# Tuning a nanobody against a winged helix-turn-helix regulator

The target is a winged helix-turn-helix transcriptional regulator from Pseudomonadota, or possibly one domain of it.

Target sequence: MHKNADKATDLLKALASRNRLLILCHLLDGEKTVGELAGLLELRHAAASQQLSLLRKDGLVTGRRDKQTIYYSLASDEAEQVLAVLHKGFCEPPKKKNRKSGNPRAKPFPCFPV

Starting nanobody (VHH): QVQLVESGGGLVQAGGSLRLSCVVSGSDFRIIRAGWYRQAPGKQRELVAAIFSGGTTRYVDSVKGRFTISKDNAKKTVYLQMNSLKPEDTADYFCNLLIRRGGAEHVWGQGTQVTVSS

Predicted complex (target, then binder):
Amino acid sequence: MHKNADKATDLLKALASRNRLLILCHLLDGEKTVGELAGLLELRHAAASQQLSLLRKDGLVTGRRDKQTIYYSLASDEAEQVLAVLHKGFCEPPKKKNRKSGNPRAKPFPCFPV
Amino acid sequence: QVQLVESGGGLVQAGGSLRLSCVVSGSDFRIIRAGWYRQAPGKQRELVAAIFSGGTTRYVDSVKGRFTISKDNAKKTVYLQMNSLKPEDTADYFCNLLIRRGGAEHVWGQGTQVTVSS
């Protein structure tokens, strides 16, 4: 059984969403509530909550309850390592590499936090 | 079971330094993230600094440039070097692990008091 390949595939599928990727990147900076994440991503609260529910089911985030508030944390060291590679590749200053400019279909990969 | 023992707190004058240590014991888990939280009287507990297993570090803005989190895997110890201390840094400081043992869970130490006098 190739259970490790299935786990890696599930991670990559979870990361293949702009909103989920950005949520995980913001959680690298520390804990966030659903309201904080909604504000950072300019999402409705319900939409952010839905994304967090998906991430929790995949084991990528966990919640810590403090009274009436849940603080979400990144809960996967594999995800952290992939995010670190992505940050290095897209968010660090270029090493004498031409930056793409005028590419109308490419969005800049957001740096965490920008 | 997983246990965390903090040390290094105390009374220090503003501008001074302290180094907190957190010794981790136990087996059969994987550390996702280690961190230091603090809680002043009447305030919510806040994350101060974190270090992920891959080495990435993060800090709350109020301590950036003054505090440094590090780890020594051989000694199973997490450190918080606190420089240029201010009275507003006065709090109970708690070591925290986020571990994976099946699901993800938080493990807490009992805390160590840091008091910064003006």

The site includes an acidic helical patch (target D77, E78 and E80), the adjoining L74, A75 and S76, and a strand carrying T62 and R64. The nanobody meets the acidic patch with CDR1 and CDR2, and target T62 and A75 with CDR3, while its framework reaches target E31 and R64.

Numbering is sequential along each chain and follows no antibody scheme. Residues belong to the nanobody unless marked as the target's. All structures and binding effects here are computed predictions, with no measurements behind them.

## 1. R33→T

R33 in CDR1 only grazes target S73. With threonine there, predicted affinity is much lower, and the starting design remains the running best.

No reliable binding pose emerges. So light a contact doesn't explain the loss, though arginine may support the loop or complement the site's negative charge.

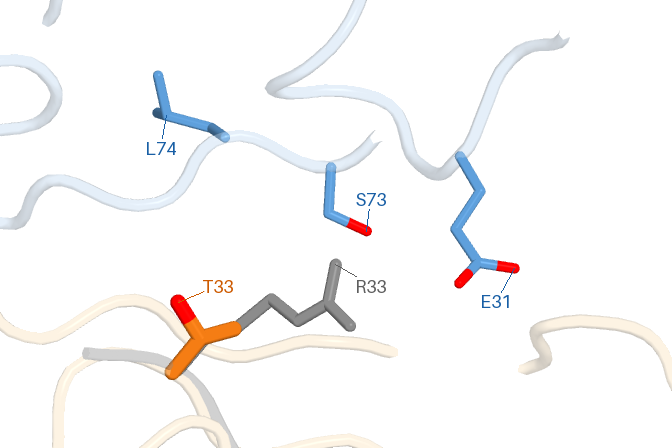
R33→T laid onto the earlier pose near target E31, S73 and L74, with the old side chain gray, the new one orange and target residues blue. Dashes in these pictures mark polar contacts in a single prediction; a bond that most other predictions lack is treated as absent in the text.

## 2. S53→N

S53 in CDR2 sits just within reach of target D77. The variant scores about level with the running best, so serine stays.

N53 rests against target D77 and the G54 backbone hydrogen-bonds to it, but R30 loses its salt bridge to that same aspartate. The gains and the loss plausibly cancel.

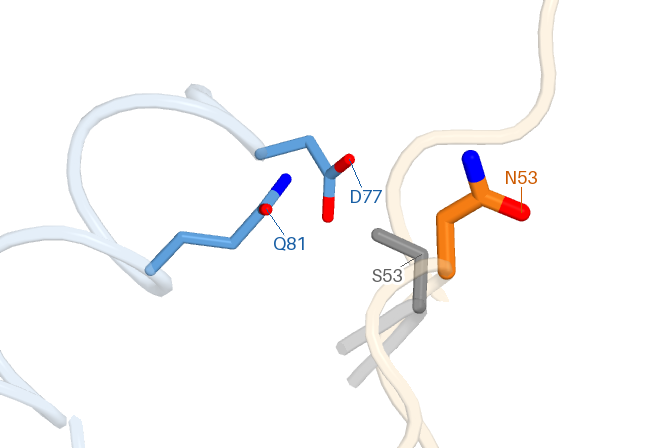
S53→N beside target D77 and Q81.

## 3. F52→V

F52 in CDR2 lies against target L74 and E80. Valine is predicted to destabilize the complex severely and is dropped.

The variant cannot be placed with confidence. A short, branched side chain probably fails to span the space that the ring fills.

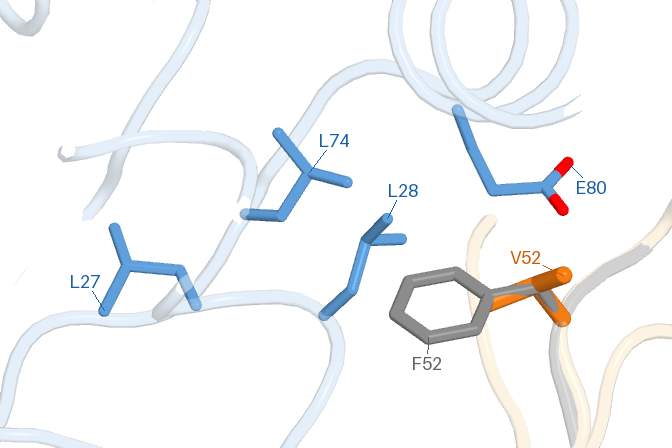
F52→V overlaid on the earlier pose, with target L27, L28, L74 and E80.

## 4. L98→V

L98 in CDR3 contacts target T62 and A75. Predicted affinity is essentially unchanged, and leucine is retained.

V98 keeps only target T62, and the pose shifts. R33 gains hydrogen bonds to target S73 and the L74 backbone, and Y37 meets target R64. In what looks like an even trade, R30 loses its salt bridge to target D77 and R100 its hydrogen bond to the target A75 backbone.

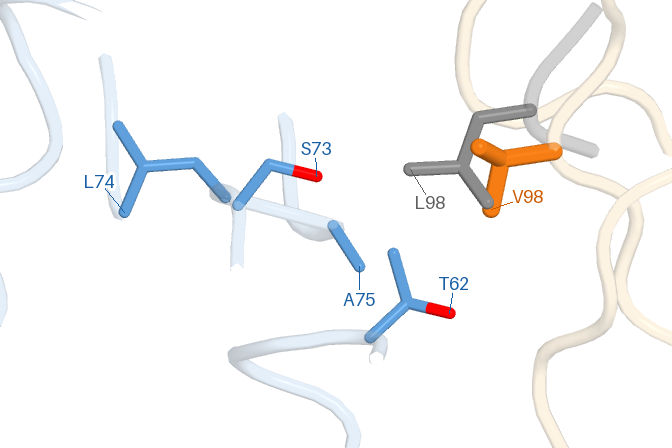
L98→V among target T62, S73, L74 and A75.

## 5. G54→S + T56→R

In CDR2, G54 has no steady partner, while T56 touches and hydrogen-bonds to target E80. The pair is expected to enhance affinity and becomes the running best.

S54 now hydrogen-bonds to target E80 and leans on Q81 beside it. R56 forms a salt bridge with target E80 and extends to target A84. A hydroxyl and a positive charge both suit a carboxylate, but neither change can be credited alone.

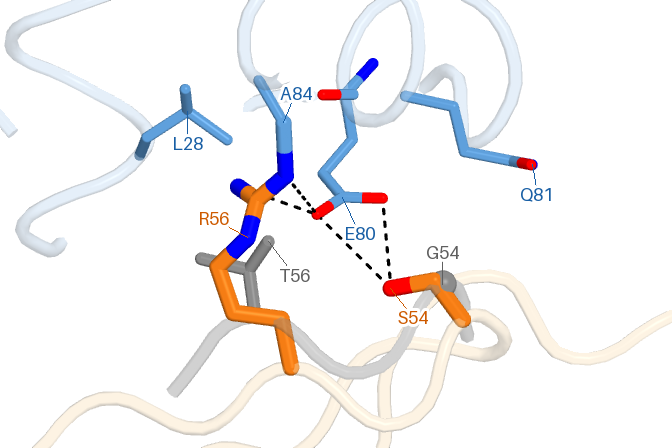
G54→S + T56→R with target L28, E80, Q81 and A84.

## 6. S54→H

S54 hydrogen-bonds to target E80 and touches target Q81. Histidine scores below the running best and is not kept.

H54 preserves both contacts and adds a hydrogen bond to target D77. Elsewhere, R33 bonds to the target L74 backbone and Q44 to target Y71. These gains don't explain the result; fitting a bulky ring here may carry its own cost.

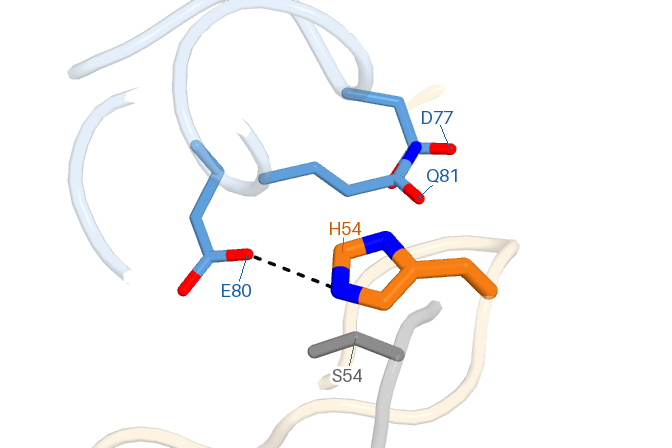
S54→H next to target D77, E80 and Q81.

## 7. A104→Y

A104 in CDR3 lightly brushes target T62 and A75. The change is expected to reduce affinity sharply, so alanine stays.

There is no dependable pose to inspect. One reading is that the gap between loop and target is too narrow for tyrosine: a light contact need not mean spare room.

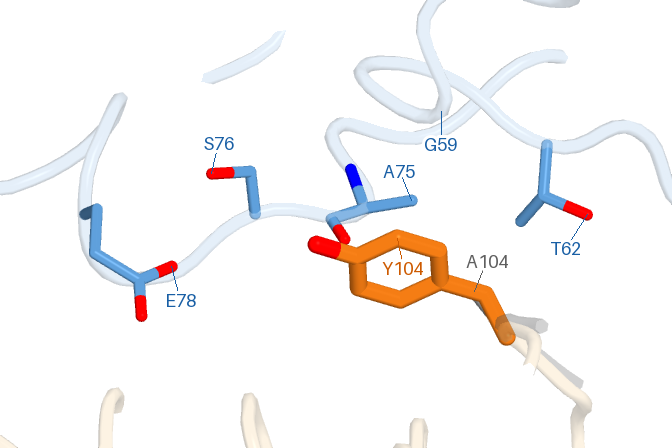
A104→Y superimposed on the earlier pose, near target G59, T62, A75, S76 and E78.

## 8. S54→N

This round puts an amide in place of the serine that contacts target E80 and Q81. Predicted affinity is far lower, and S54 remains.

No convincing pose is found. Asparagine can hydrogen-bond too, so together with histidine it suggests that size and geometry matter here beyond polarity.

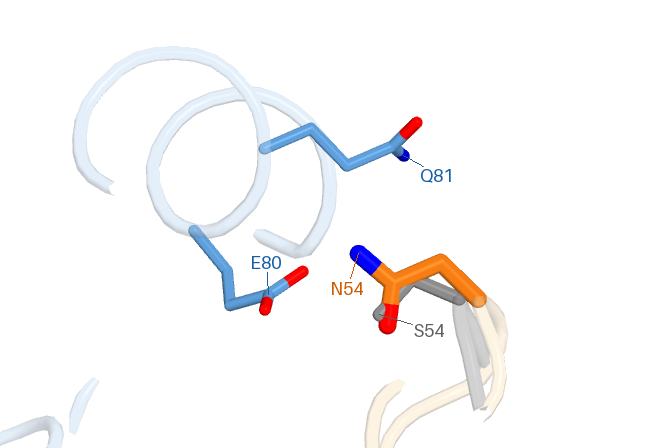
S54→N placed on the earlier pose beside target E80 and Q81.

## 9. R30→N + H106→D

R30 in CDR1 forms salt bridges with target D77 and E78, and H106 in CDR3 rests on target R64. The variant scores far below the running best and is discarded.

Its pose is uncertain. Removing a positive charge beside the acidic patch could be costly, and any attraction between D106 and target R64 apparently fails to compensate. The two effects cannot be separated.

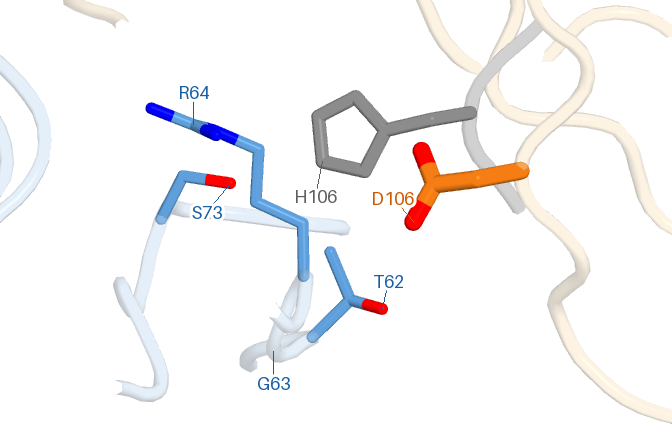
H106→D with target T62, G63, R64 and S73.

## 10. R30→S + R100→K

R30 pairs with target D77 and E78, whereas R100 in CDR3 currently just skims target A75 and S76. Together the changes are predicted to destabilize the complex, so both arginines stay.

Neither new residue holds a steady contact, although Q44 gains a hydrogen bond to target Y71. The lost salt bridges are a likely cause, but K100 may contribute.

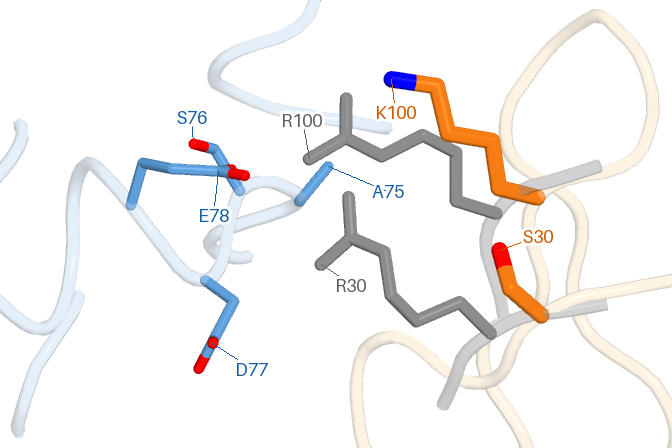
R30→S + R100→K near target A75, S76, D77 and E78.

## 11. F52→R + R56→H

F52 covers target L74 and E80, while R56 bridges to target E80 and touches target A84. Predicted affinity is lower, leaving the running best as it is.

R52 takes over the salt bridge and hydrogen-bonds to the target L74 backbone, but H56 hardly reaches target E80. R58 gains a salt bridge with target D29, while I32, R45 and S54 lose contacts with target S76, R64 and Q81, respectively. Relocating the charge seems a poor substitute for having both a ring and an arginine.

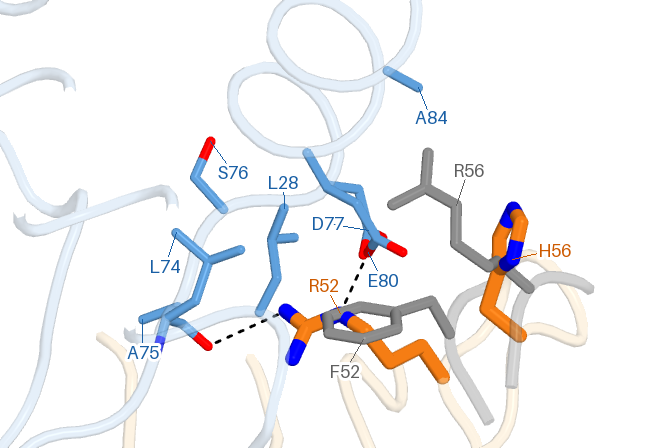
F52→R + R56→H amid target residues including L74, D77, E80 and A84.

## 12. R56→T + H106→W

R56 engages target E80 and A84, and H106 lies against target R64. This combination is expected to reduce affinity greatly and is set aside.

It yields no trustworthy pose. Threonine cannot form the salt bridge, yet the starting design docks with T56, so crowding by tryptophan may also be involved.

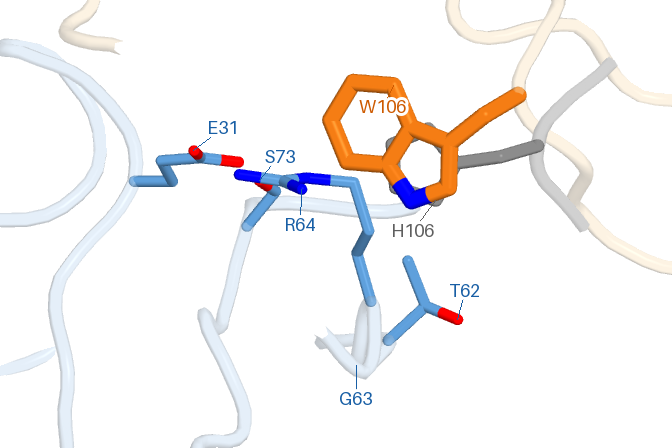
H106→W beside target E31, T62, G63, R64 and S73.

## 13. F52→W

The ring of F52 sits on target L74 and E80. Tryptophan is predicted to stabilize the complex and joins S54 and R56 in the running best.

W52 keeps both partners and also reaches target D77, as does S53. Q44 hydrogen-bonds to target Y71, while L98 loses target T62. Given the valine result, a broad aromatic face probably fills this spot best.

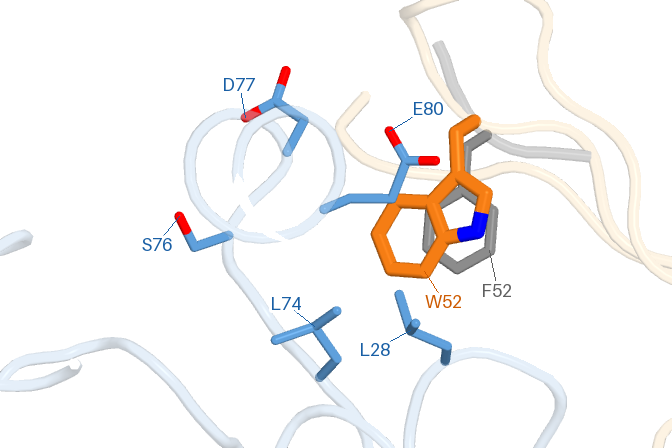
F52→W with target L28, L74, S76, D77 and E80.

## 14. R33→S

R33 still makes only glancing contact with target S73. Serine scores below the running best, so arginine is kept.

S33 has no steady partner, and Y37 loses its hydrogen bond to target E31, though H106 gains one to target S73. Both small replacements at 33 fare poorly, suggesting that arginine helps indirectly, through charge or by positioning its neighbors.

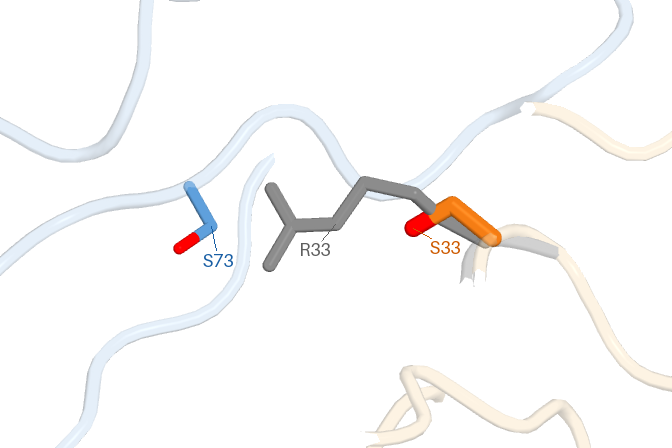
R33→S near target S73.

## 15. L98→V

In the running best, L98 rests only on target A75. This time valine gives lower predicted affinity and is dropped.

V98 retains that contact. Y37 and H106 meet target R64 and R100 bonds to the target G59 backbone, but W52 and S53 stop pressing on target D77. The contacts offer no clear explanation, although comparison with round 4 suggests that the cost of a shorter side chain depends on the surrounding sequence.

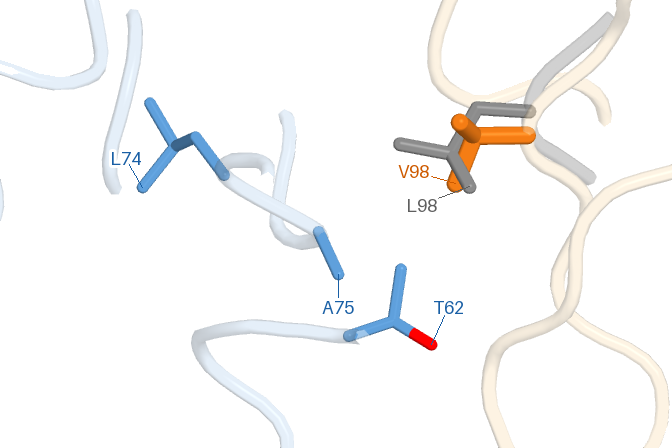
L98→V beside target T62, L74 and A75.

## 16. L98→I

The same leucine, touching target A75, now becomes its isomer. The variant scores above the running best and replaces it.

I98 reaches both target T62 and A75. Y37 meets target R64, and R58 and R100 hydrogen-bond to the backbones of target L28 and G59, while W52 and S53 ease off target D77. Valine causes most of these secondary shifts too, so the advantage plausibly comes from combining early branching with enough length to span both partners.

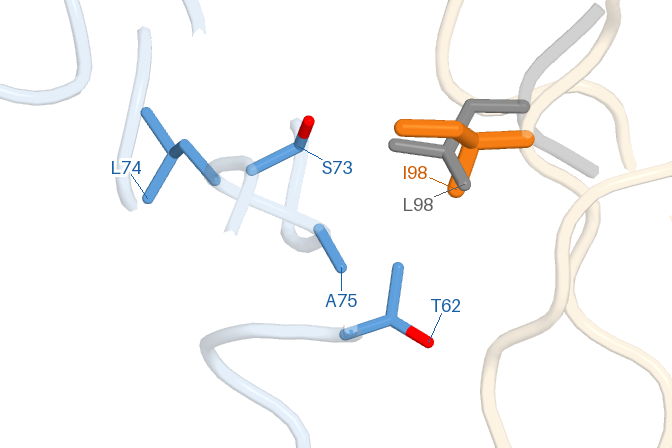
L98→I among target T62, S73, L74 and A75.

## 17. I32→L + I98→L

I32 in CDR1 lies across target A75, S76 and D77, and I98 spans target T62 and A75. With two leucines, predicted affinity is much lower, so both isoleucines stay.

L32 loses target S76, and L98 only grazes target T62, L74 and A75. Undoing round 16 presumably explains part of the drop, and its size hints that shape matters at 32 as well.

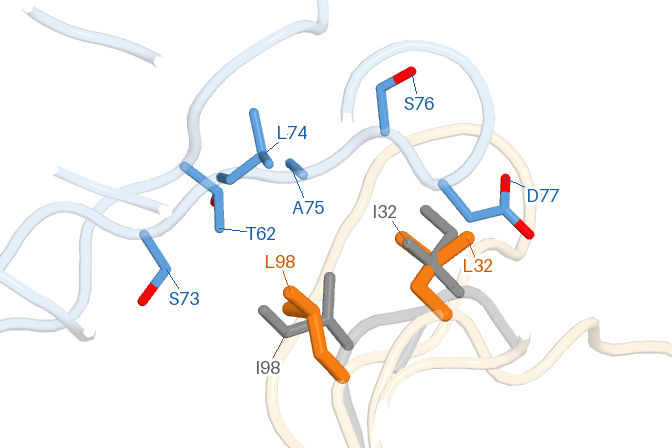
I32→L + I98→L with target T62 and S73 through D77.

## 18. S53→M + S54→D

S53 now hydrogen-bonds to target D77, while S54 bonds to target E80 and touches target Q81. The pair is predicted to destabilize the complex strongly and is rejected.

M53 finds no steady contact, and D54 puts a negative charge near target E80. I32 loses target S76 and D77, and W52 loses target L74, despite new hydrogen bonds from R45, R56 and R58 elsewhere. Repulsion and the loss of both hydroxyls probably unsettle the interface together.

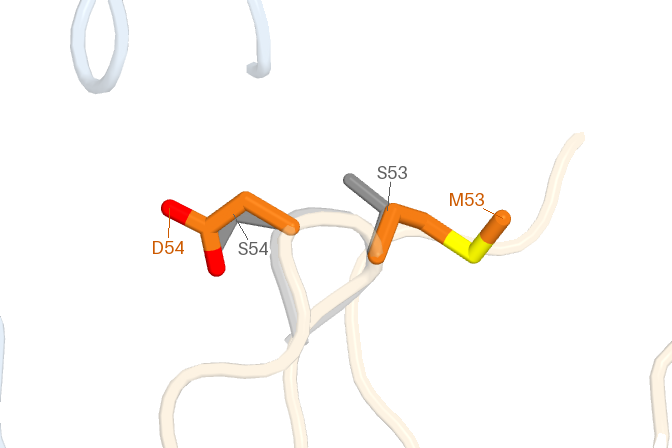
S53→M + S54→D with the old binder laid onto the new pose, where no target residue is close enough to be drawn.

## What this target wants

The best design comes from round 16 and carries F52→W + G54→S + T56→R + L98→I. Its predicted affinity is far higher than the starting design's, and its interface is modelled with confidence.

Final sequence: QVQLVESGGGLVQAGGSLRLSCVVSGSDFRIIRAGWYRQAPGKQRELVAAIWSSGRTRYVDSVKGRFTISKDNAKKTVYLQMNSLKPEDTADYFCNLIIRRGGAEHVWGQGTQVTVSS

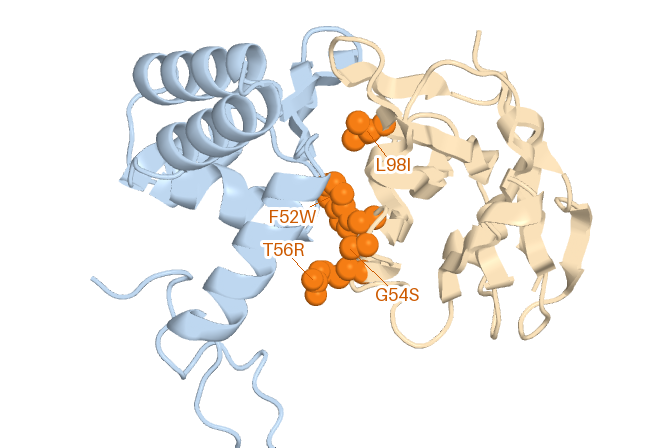
The final complex, with the target pale blue, the nanobody pale orange and side chains that differ from the start as orange spheres.

At the acidic patch, the predictions favor positive charges and small hydrogen-bond donors. R30 pairs with target D77 and E78, S53 bonds to target D77, and S54 and R56 share target E80. The evidence for these two arginines comes only from combined changes.

Beside that patch, they favor closely fitted nonpolar shapes: a large aromatic at 52 over target L74 and E80, isoleucine at 98 across target T62 and A75, and probably isoleucine at 32 along target A75 to D77. Y37, H106 and W108 complete the modelled interface around target R64, and R33 is worth keeping despite its slight direct contact.

The predictions disfavor a small side chain at 33 or 52, tyrosine at 104, and residues larger than serine at 54, where an acid also risks repelling target E80. Extra contacts alone are a poor guide, since a variant can gain several and still have lower predicted affinity.